# Mutating an antibody Fv against a DUF4262 protein

The target is a DUF4262 domain-containing protein from Micromonosporaceae.

Target sequence: MRGRNWQPTERTGGPIDEVFDNLRQNIPHLLIERLDVTHPSDDDNVYFLGVSPRPDLVQIDTAPHGQPPFIIEADQRIVTDDPLHAATTTRAWLDQLTA

Starting VH and VL, each numbered sequentially: VH: DVQLQESGPSLVKPSQTLSLTCSVTGDKIRSYSWSWIRKFPGNRLEYMGYVSVKGDIYYNPSLKSRISITRDTSKNQYYLDLNSVTTEDTATYYCANTGDGYWGQGTLVTVSA VL: DIVLTQSPATLSVTPGNSVSLSCRASQSVDNKLHWYQQKSHESPRLLIKAASTRLSGIPSRFSGSGSGTDFTLSINSVETEDFGMYFCQQAASVNLTFGGGTKLEIK

Modelled complex:
């Protein structure tokens, strides 16, 4: 397994927590997994988001401690510092990928 | 079930570029880190480099500017280019994700005039 | 580079007996040490990760121990299918390295 469930009670302490809170409130059955690092050059500031039963539709990378910039990638890729922009984009892409 | 398969030439002449492709099936490569590893005659293993989940590239310093590793997530493939080869580059080349224990079956590349 | 020294280079054993393979690192790798088995004409097979964590499907006769610079792979009651090469590999440094290997052969 490349990642583990990122539980609703888990916090990075940074703005990505607001993004996840927003997405969980607005998307039923949202799945968030956080990367399990297996190589020393990688870091675990990588998240895989999906909607049950599809666990890996959108990837979000952050700086340490859940800080921007946020890199959001699926079929397209954007970079943003704004938690609201990250949330709305991720929601839009999840909606499209599950339509 | 993740599977890896190396493809490319088995014979390369000195001074040429060795180019290999790793094709991955069973999962998306963007979700893992992927490596190139080679085994020399005499059973010595060398870690050549890797591409991370974030797409960052690391090269073994012993290979310096001779090596290039790239990834194409749309094709679910990643690649090795090794420039200016010599007979000392003769080895079996593997693509792998070593953290989860996924390895290709390996491809022997002989560098010979 | 972190040098991994494996000993012995060759280990001859009668099936049913137990063996221990050593891997020593030139500097601390914490628990970031992995063990592979490679049989002739096969790809390496990951047995143990993070010094002591056995992968799914690996027989319980394999176990790993150690931390820092001294690591041991133990095979309790060796079976004929266990003969082959064993390598340790460190993942503490971005420049990943392998040990020179131990050949396990029938006595």
């Amino acid at each position: 397994m490349r990642g583990r469930n990122w539980q609703p009670t888990e916090r990075t302490g940074g703005p990505i927590d607001e993004v996840f809170d927003n997405l969980r409130q607005n998307i039923p059955h949202l799945l968030i997994e956080r990367l399990d690092v297996t190589h020393p050059s990688d870091d675990d500031n990588v998240y895989f988001l999906g909607v049950s039963p599809r666990p890996d539709l959108v990837q979000i990378d952050t700086a340490p401690h859940g800080q921007p910039p946020f890199i959001i990638e699926a079929d397209q890729r954007i970079v943003t510092d704004d938690p609201l922009h990250a949330a709305t984009t991720t929601r839009a892409w999840l909606d499209q990928l599950t339509a | 079930d993740v599977q890896l398969q190396e493809s490319g030439p088995s014979l390369v002449k000195p001074s040429q570029t060795l180019s290999l492709t790793c094709s991955v099936t069973g999962d998306k490569i963007r979700s893992y880190s992927w490596s190139w590893i080679r085994k020399f005659p005499g059973n010595r293993l060398e870690y050549m480099g890797y591409v991370s989940v974030k797409g960052d590239i690391y090269y073994n310093p012993s290979l310096k500017s001779r090596i290039s590793i790239t990834r194409d997530t749309s094709k679910n493939q990643y690649y090795l280019d090794l420039n200016s080869v010599t007979t000392e580059d003769t080895a079996t080349y593997y693509c792998a994700n070593t953290g989860d224990g996924y390895w290709g079956q390996g491809t022997l590349v002989t560098v010979s005039a | 580079d972190i040098v991994l020294t494996q000993s012995p280079a060759t280990l001859s054993v009668t099936p049913g007996n137990s063996v221990s393979l050593s891997c020593r690192a030139s500097q601390s790798v914490d628990n970031k040490l992995h063990w592979y088995q490679q049989k002739s004409h096969e790809s390496p097979r990951l047995l143990i990760k993070a010094a002591s964590t056995r992968l799914s499907g690996i027989p319980s006769r394999f176990s790993g121990s150690g931390s820092g610079t001294d690591f041991t792979l133990s095979i309790n009651s060796v079976e004929t299918e266990d003969f082959g090469m064993y390598f340790c590999q460190q993942a503490a440094s971005v420049n990943l390295t392998f040990g020179g290997g131990t050949k396990l052969e029938i006595k």

All structures and binding effects described here are computed, and none is measured.

## Trial 1: VH S33->H

What does histidine do at this CDR-H1 position?

Result: The mutation is predicted to be neutral, so the starting Fv remains the working design. VH S33 hydrogen-bonds to target D42, whereas histidine packs against target H39 and hydrogen-bonds there. VH Y50 also loses its hydrogen bond to target S41, so gains and losses may cancel.

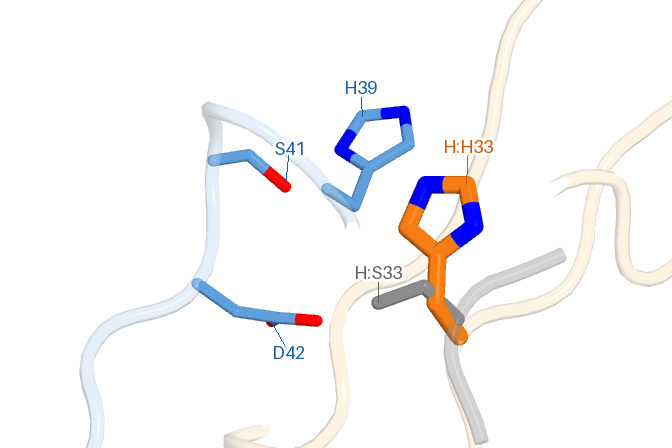
VH S33->H beside target H39, S41 and D42, with the old side chain gray, the new one orange and target residues blue. In every panel, a dashed line is a polar contact in that particular model; a bond that most other predictions lack is treated as absent in the text.

## Trial 2: VH K54->I

How does isoleucine compare with lysine in CDR-H2?

Result: A large predicted loss rules it out. VH K54 forms a salt bridge with target D43, packs against target V46 and D61, and hydrogen-bonds to the target T62 backbone. Isoleucine yields no reliable binding pose, probably because this acidic patch needs lysine's reach and positive charge.

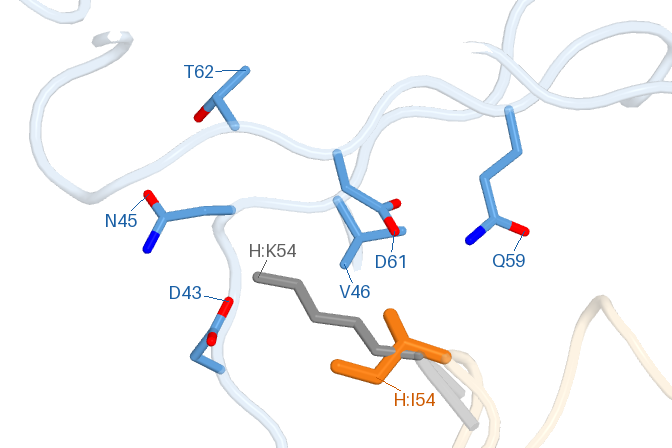
VH K54->I near target D43, V46, D61 and T62.

## Trial 3: VH G99->N

What follows from adding a side chain in CDR-H3?

Result: The design ranks about the same, and glycine stays. VH G99 only grazes target T38, while asparagine packs against it and forms a hydrogen bond. VH K54 and D100 add packing against target D43 and M1, respectively, but VH Y50 and VL L96 lose theirs against target S41 and P40. Contact seems redistributed rather than strengthened.

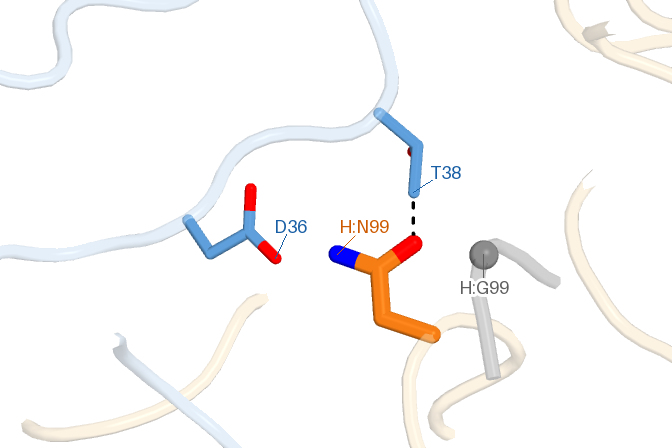
VH G99->N near target D36 and T38.

## Trial 4: VL V94->T

Does a hydroxyl matter at this CDR-L3 position?

Result: No clear change in affinity is expected, and the mutation is left behind. VL V94 rests against target P40 and S41, and threonine keeps only the S41 contact. Its similar size and branching probably explain the tolerance.

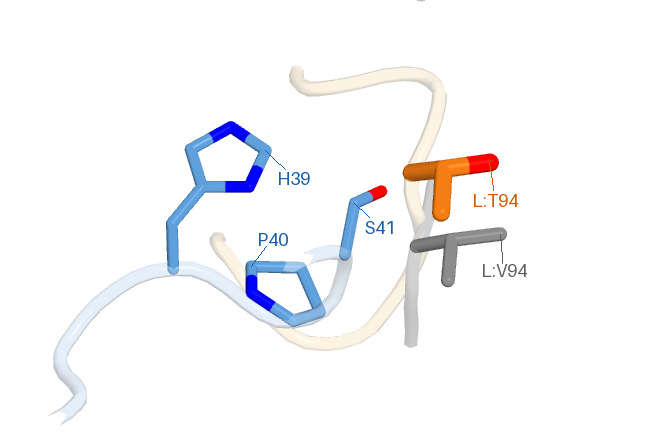
VL V94->T beside target H39, P40 and S41.

## Trial 5: VH S31->Y and VL S93->F

How do aromatic rings fare in CDR-H1 and CDR-L3?

Result: The pair is predicted to be deleterious and is dropped. VH S31 packs against target R2 and F48 and hydrogen-bonds to target D56, while VL S93 just brushes target P40. The mutant cannot be placed with confidence. Crowding is plausible, but this trial cannot assign it to either ring.

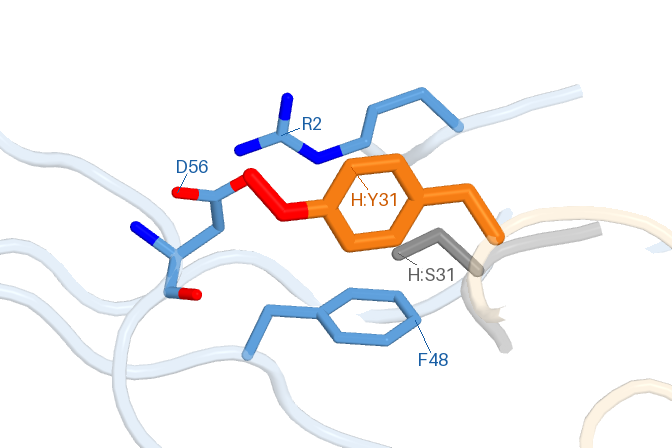
VH S31->Y near target R2, F48 and D56.

## Trial 6: VL L96->P

What happens when proline replaces leucine in CDR-L3?

Result: The modelled interface deteriorates, so leucine stays. VL L96 lies against target H39 and P40, and with proline the pose becomes uncertain. Proline's shorter reach and constrained backbone may remove support for this target loop.

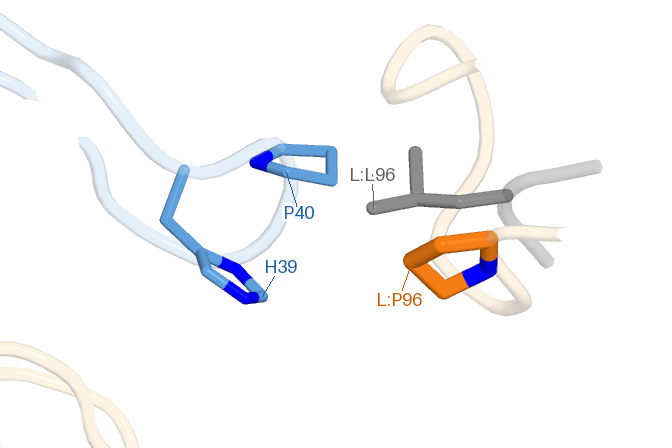
VL L96->P beside target H39 and P40.

## Trial 7: VH K54->T and VL S93->G

What comes of shortening side chains in CDR-H2 and CDR-L3?

Result: The design ranks far lower and is set aside. No dependable pose remains. Threonine lacks the charge VH K54 offers target D43, while VL S93 had little contact to lose. Given trial 2, removing lysine is the likelier cause, though glycine's effect is not isolated.

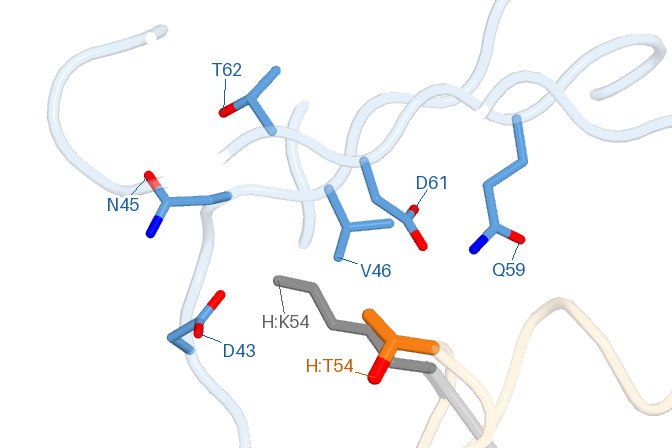
VH K54->T near target D43, V46, D61 and T62.

## Trial 8: VH S31->F

How does a single aromatic mutation behave in CDR-H1?

Result: It is expected to reduce affinity and is not kept. Phenylalanine cannot reproduce serine's hydrogen bond to target D56, and the model finds no convincing pose. Together with trial 5, this suggests little room for a ring beside target R2 and F48.

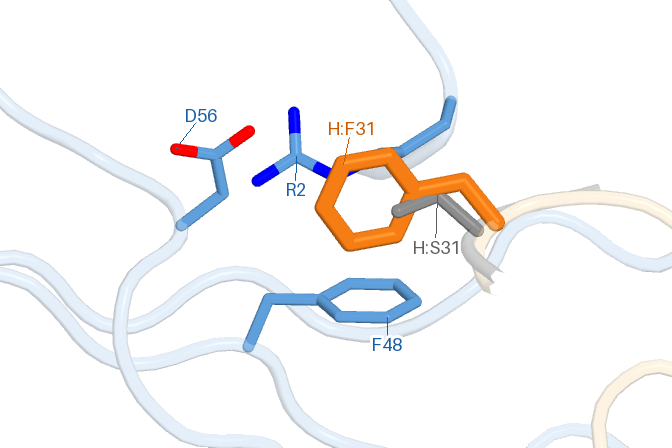
VH S31->F near target R2, F48 and D56.

## Trial 9: VH S33->L and VL V94->Y

What do larger side chains do at these CDR-H1 and CDR-L3 positions?

Result: The pair is predicted to be strongly deleterious and is discarded. Leucine cannot make serine's hydrogen bond to target D42, and tyrosine adds bulk where valine meets target P40 and S41. Either could disturb the fit, and without a trustworthy pose the cause stays open.

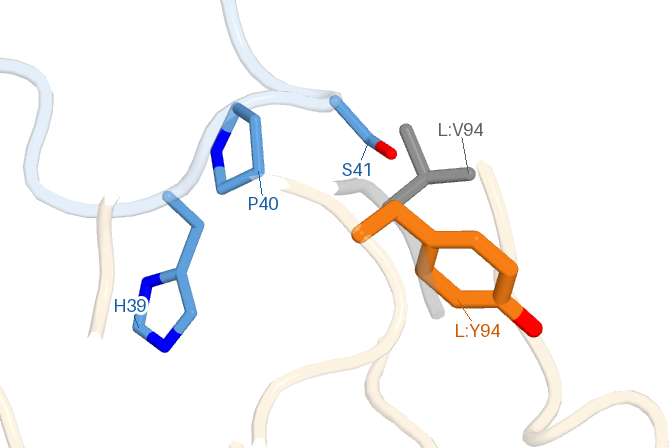
VL V94->Y beside target H39, P40 and S41.

## Trial 10: VH S52->K

What does another positive charge do in CDR-H2?

Result: The predicted effect is neutral, leaving the working design unchanged. VH S52 hardly reaches target D42, whereas lysine packs against target S41 and D42 without forming a salt bridge. The bridge between VH D27 and target R2 disappears, perhaps offsetting the added packing.

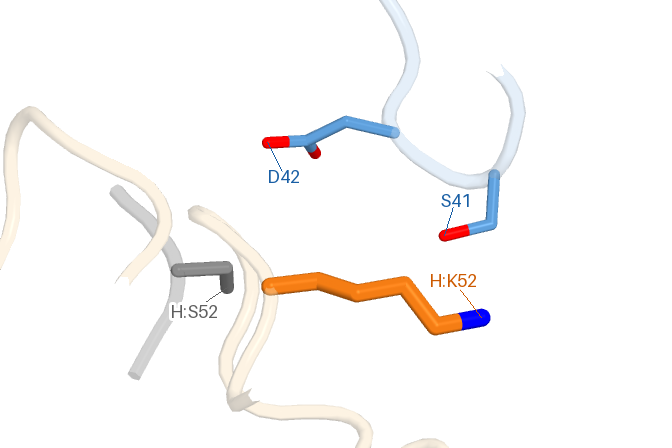
VH S52->K beside target S41 and D42.

## Trial 11: VH S31->G

What happens when this CDR-H1 side chain is removed?

Result: A large predicted gain makes this the working design. Serine's packing and its hydrogen bond to target D56 give way to a backbone hydrogen bond from glycine to target R2. VH S33 gains packing against target H39 as VL L96 loses it, and VH V53 gains a backbone hydrogen bond to target Q59.

VH D27 loses its salt bridge with target R2 but also escapes the like charge of target D56. Glycine's small size and flexibility probably let the loop settle better, consistent with the losses seen with aromatic residues here.

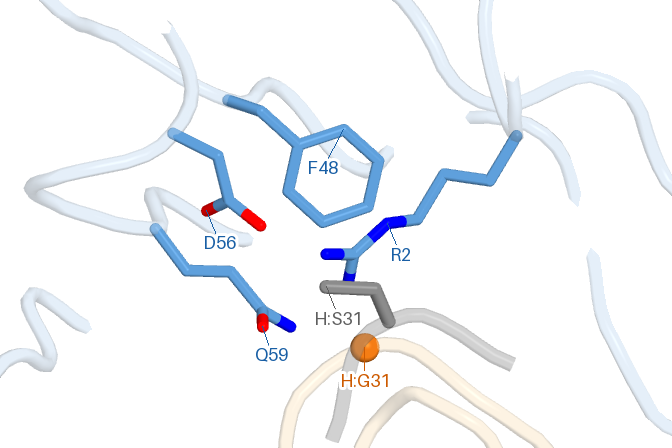
VH S31->G near target R2, F48, D56 and Q59.

## Trial 12: VH S33->H

How does histidine behave in CDR-H1 with VH G31 present?

Result: The mutation is expected to enhance affinity and joins the working design. Serine packed against target H39 and hydrogen-bonded to target D42. Histidine packs against both and hydrogen-bonds to target S41. VH K28 gains a salt bridge with target D56, while VH K54 loses its bond to the target T62 backbone.

The same mutation was neutral in trial 1, so glycine apparently creates a setting that better suits this polar ring.

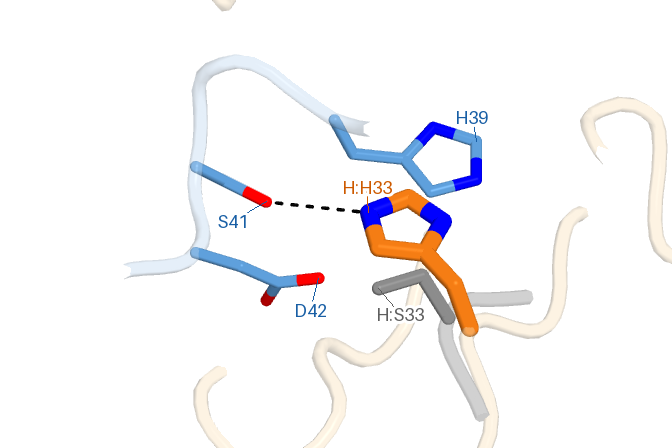
VH S33->H beside target H39, S41 and D42.

## Trial 13: VH Y50->L

How does leucine compare with tyrosine in CDR-H2?

Result: The ranking holds roughly steady, so tyrosine remains. VH Y50 packs against target S41. Leucine keeps that contact and reaches target H39, which VL L96 also regains. VH H33 switches its hydrogen bond from target S41 to T38. VH K28 and R30 lose polar contacts with target D56, possibly cancelling the extra packing.

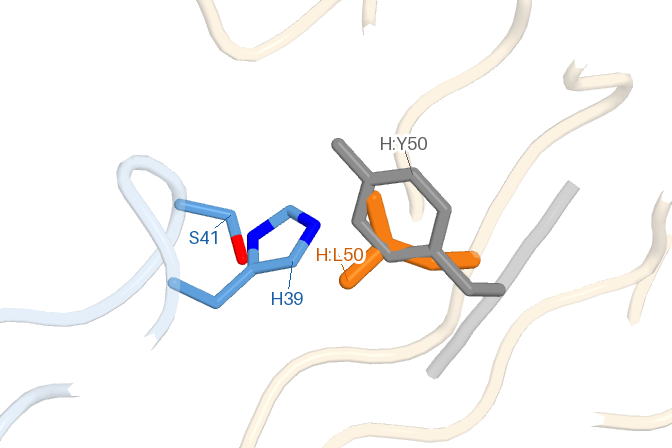
VH Y50->L beside target H39 and S41.

## Trial 14: VL A91->W

What does tryptophan do in place of this CDR-L3 alanine?

Result: The design ranks lower, and alanine stays. VL A91 scarcely meets target P40, whereas tryptophan packs against target T38, H39 and P40. However, VH K28 and R71 lose salt bridges with target D56 and E73, respectively, and VH H33 loses its hydrogen bond to target S41. The ring may gain local contact by shifting VH out of position.

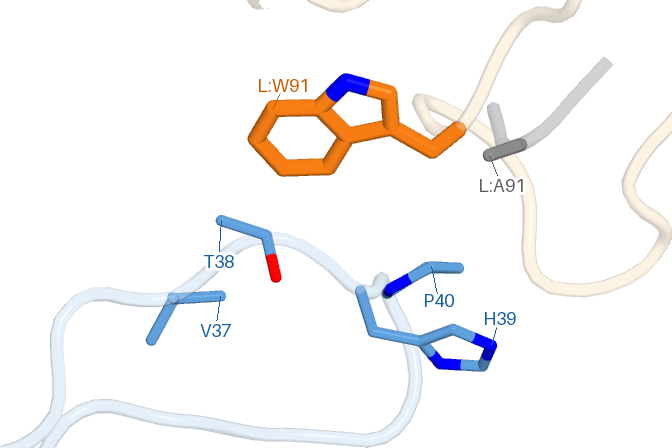
VL A91->W beside target V37, T38, H39 and P40.

## Trial 15: VH Y50->V and VL A92->Y

What happens when a CDR-H2 residue shrinks and a CDR-L3 residue grows?

Result: The modelled interface improves, and both mutations are kept. Valine packs against target H39 instead of S41, while VL Y92, like alanine, only skims target P40. VH S52 now packs against target S41, VH H33 moves its hydrogen bond from target S41 to T38, and VH K54 recovers its bond to the target T62 backbone.

The VH K28 salt bridge and the VH G31 bond to target R2 are lost. Valine may give the target loop room to resettle, but neither mutation is tested alone, so the credit belongs to the pair.

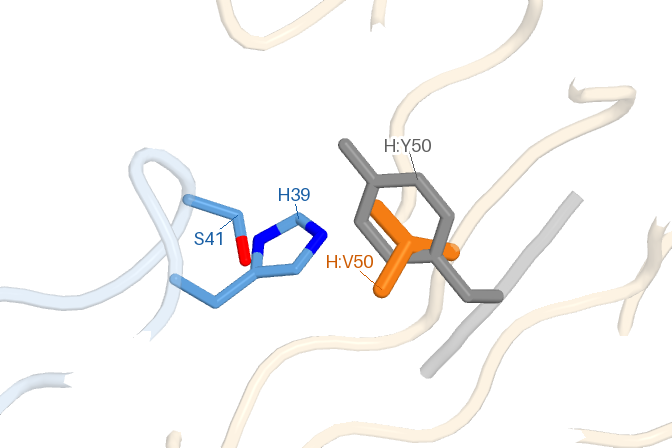
VH Y50->V beside target H39 and S41.

## The final design

The best design combines VH S31->G, VH S33->H, VH Y50->V and VL A92->Y. It ranks far higher than the start and has a confidently predicted interface.

Final VH and VL: VH: DVQLQESGPSLVKPSQTLSLTCSVTGDKIRGYHWSWIRKFPGNRLEYMGVVSVKGDIYYNPSLKSRISITRDTSKNQYYLDLNSVTTEDTATYYCANTGDGYWGQGTLVTVSA VL: DIVLTQSPATLSVTPGNSVSLSCRASQSVDNKLHWYQQKSHESPRLLIKAASTRLSGIPSRFSGSGSGTDFTLSINSVETEDFGMYFCQQAYSVNLTFGGGTKLEIK

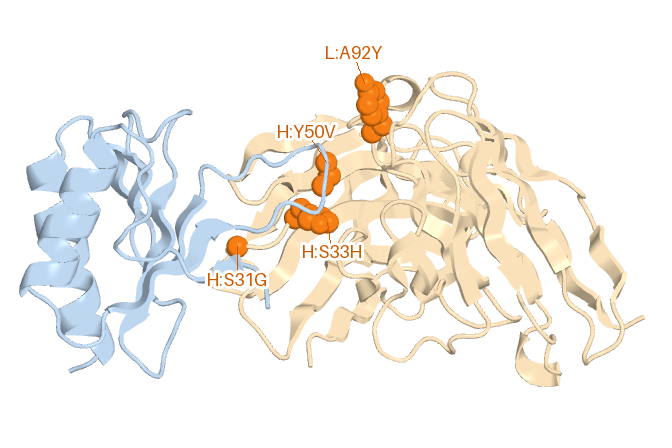
The final complex, with the target pale blue, the binder pale orange and side chains that differ from the start as orange spheres.

## What this target wants from a binder

The predictions favor a long, positive side chain at VH 54, where lysine pairs with target D43. Beside it, hydrophobic VH V53 covers target L35 and V46. In CDR-H1, they favor glycine at VH 31, with VH R30 forming a salt bridge to target D56, VH K28 bonding to that residue's backbone, and VH Y32 resting against target R2.

Around the target loop from T38 to D42, they favor histidine at VH 33 once glycine is present, and valine at VH 50 together with VL Y92. Leucine at VL 96 and a compact valine or threonine at VL 94 complete the packing.

The models argue against replacing VH K54 with a shorter, uncharged residue, and against aromatics at VH 31, proline at VL 96 and tryptophan at VL 91. Extra local contact often brings no predicted gain when interactions elsewhere are lost.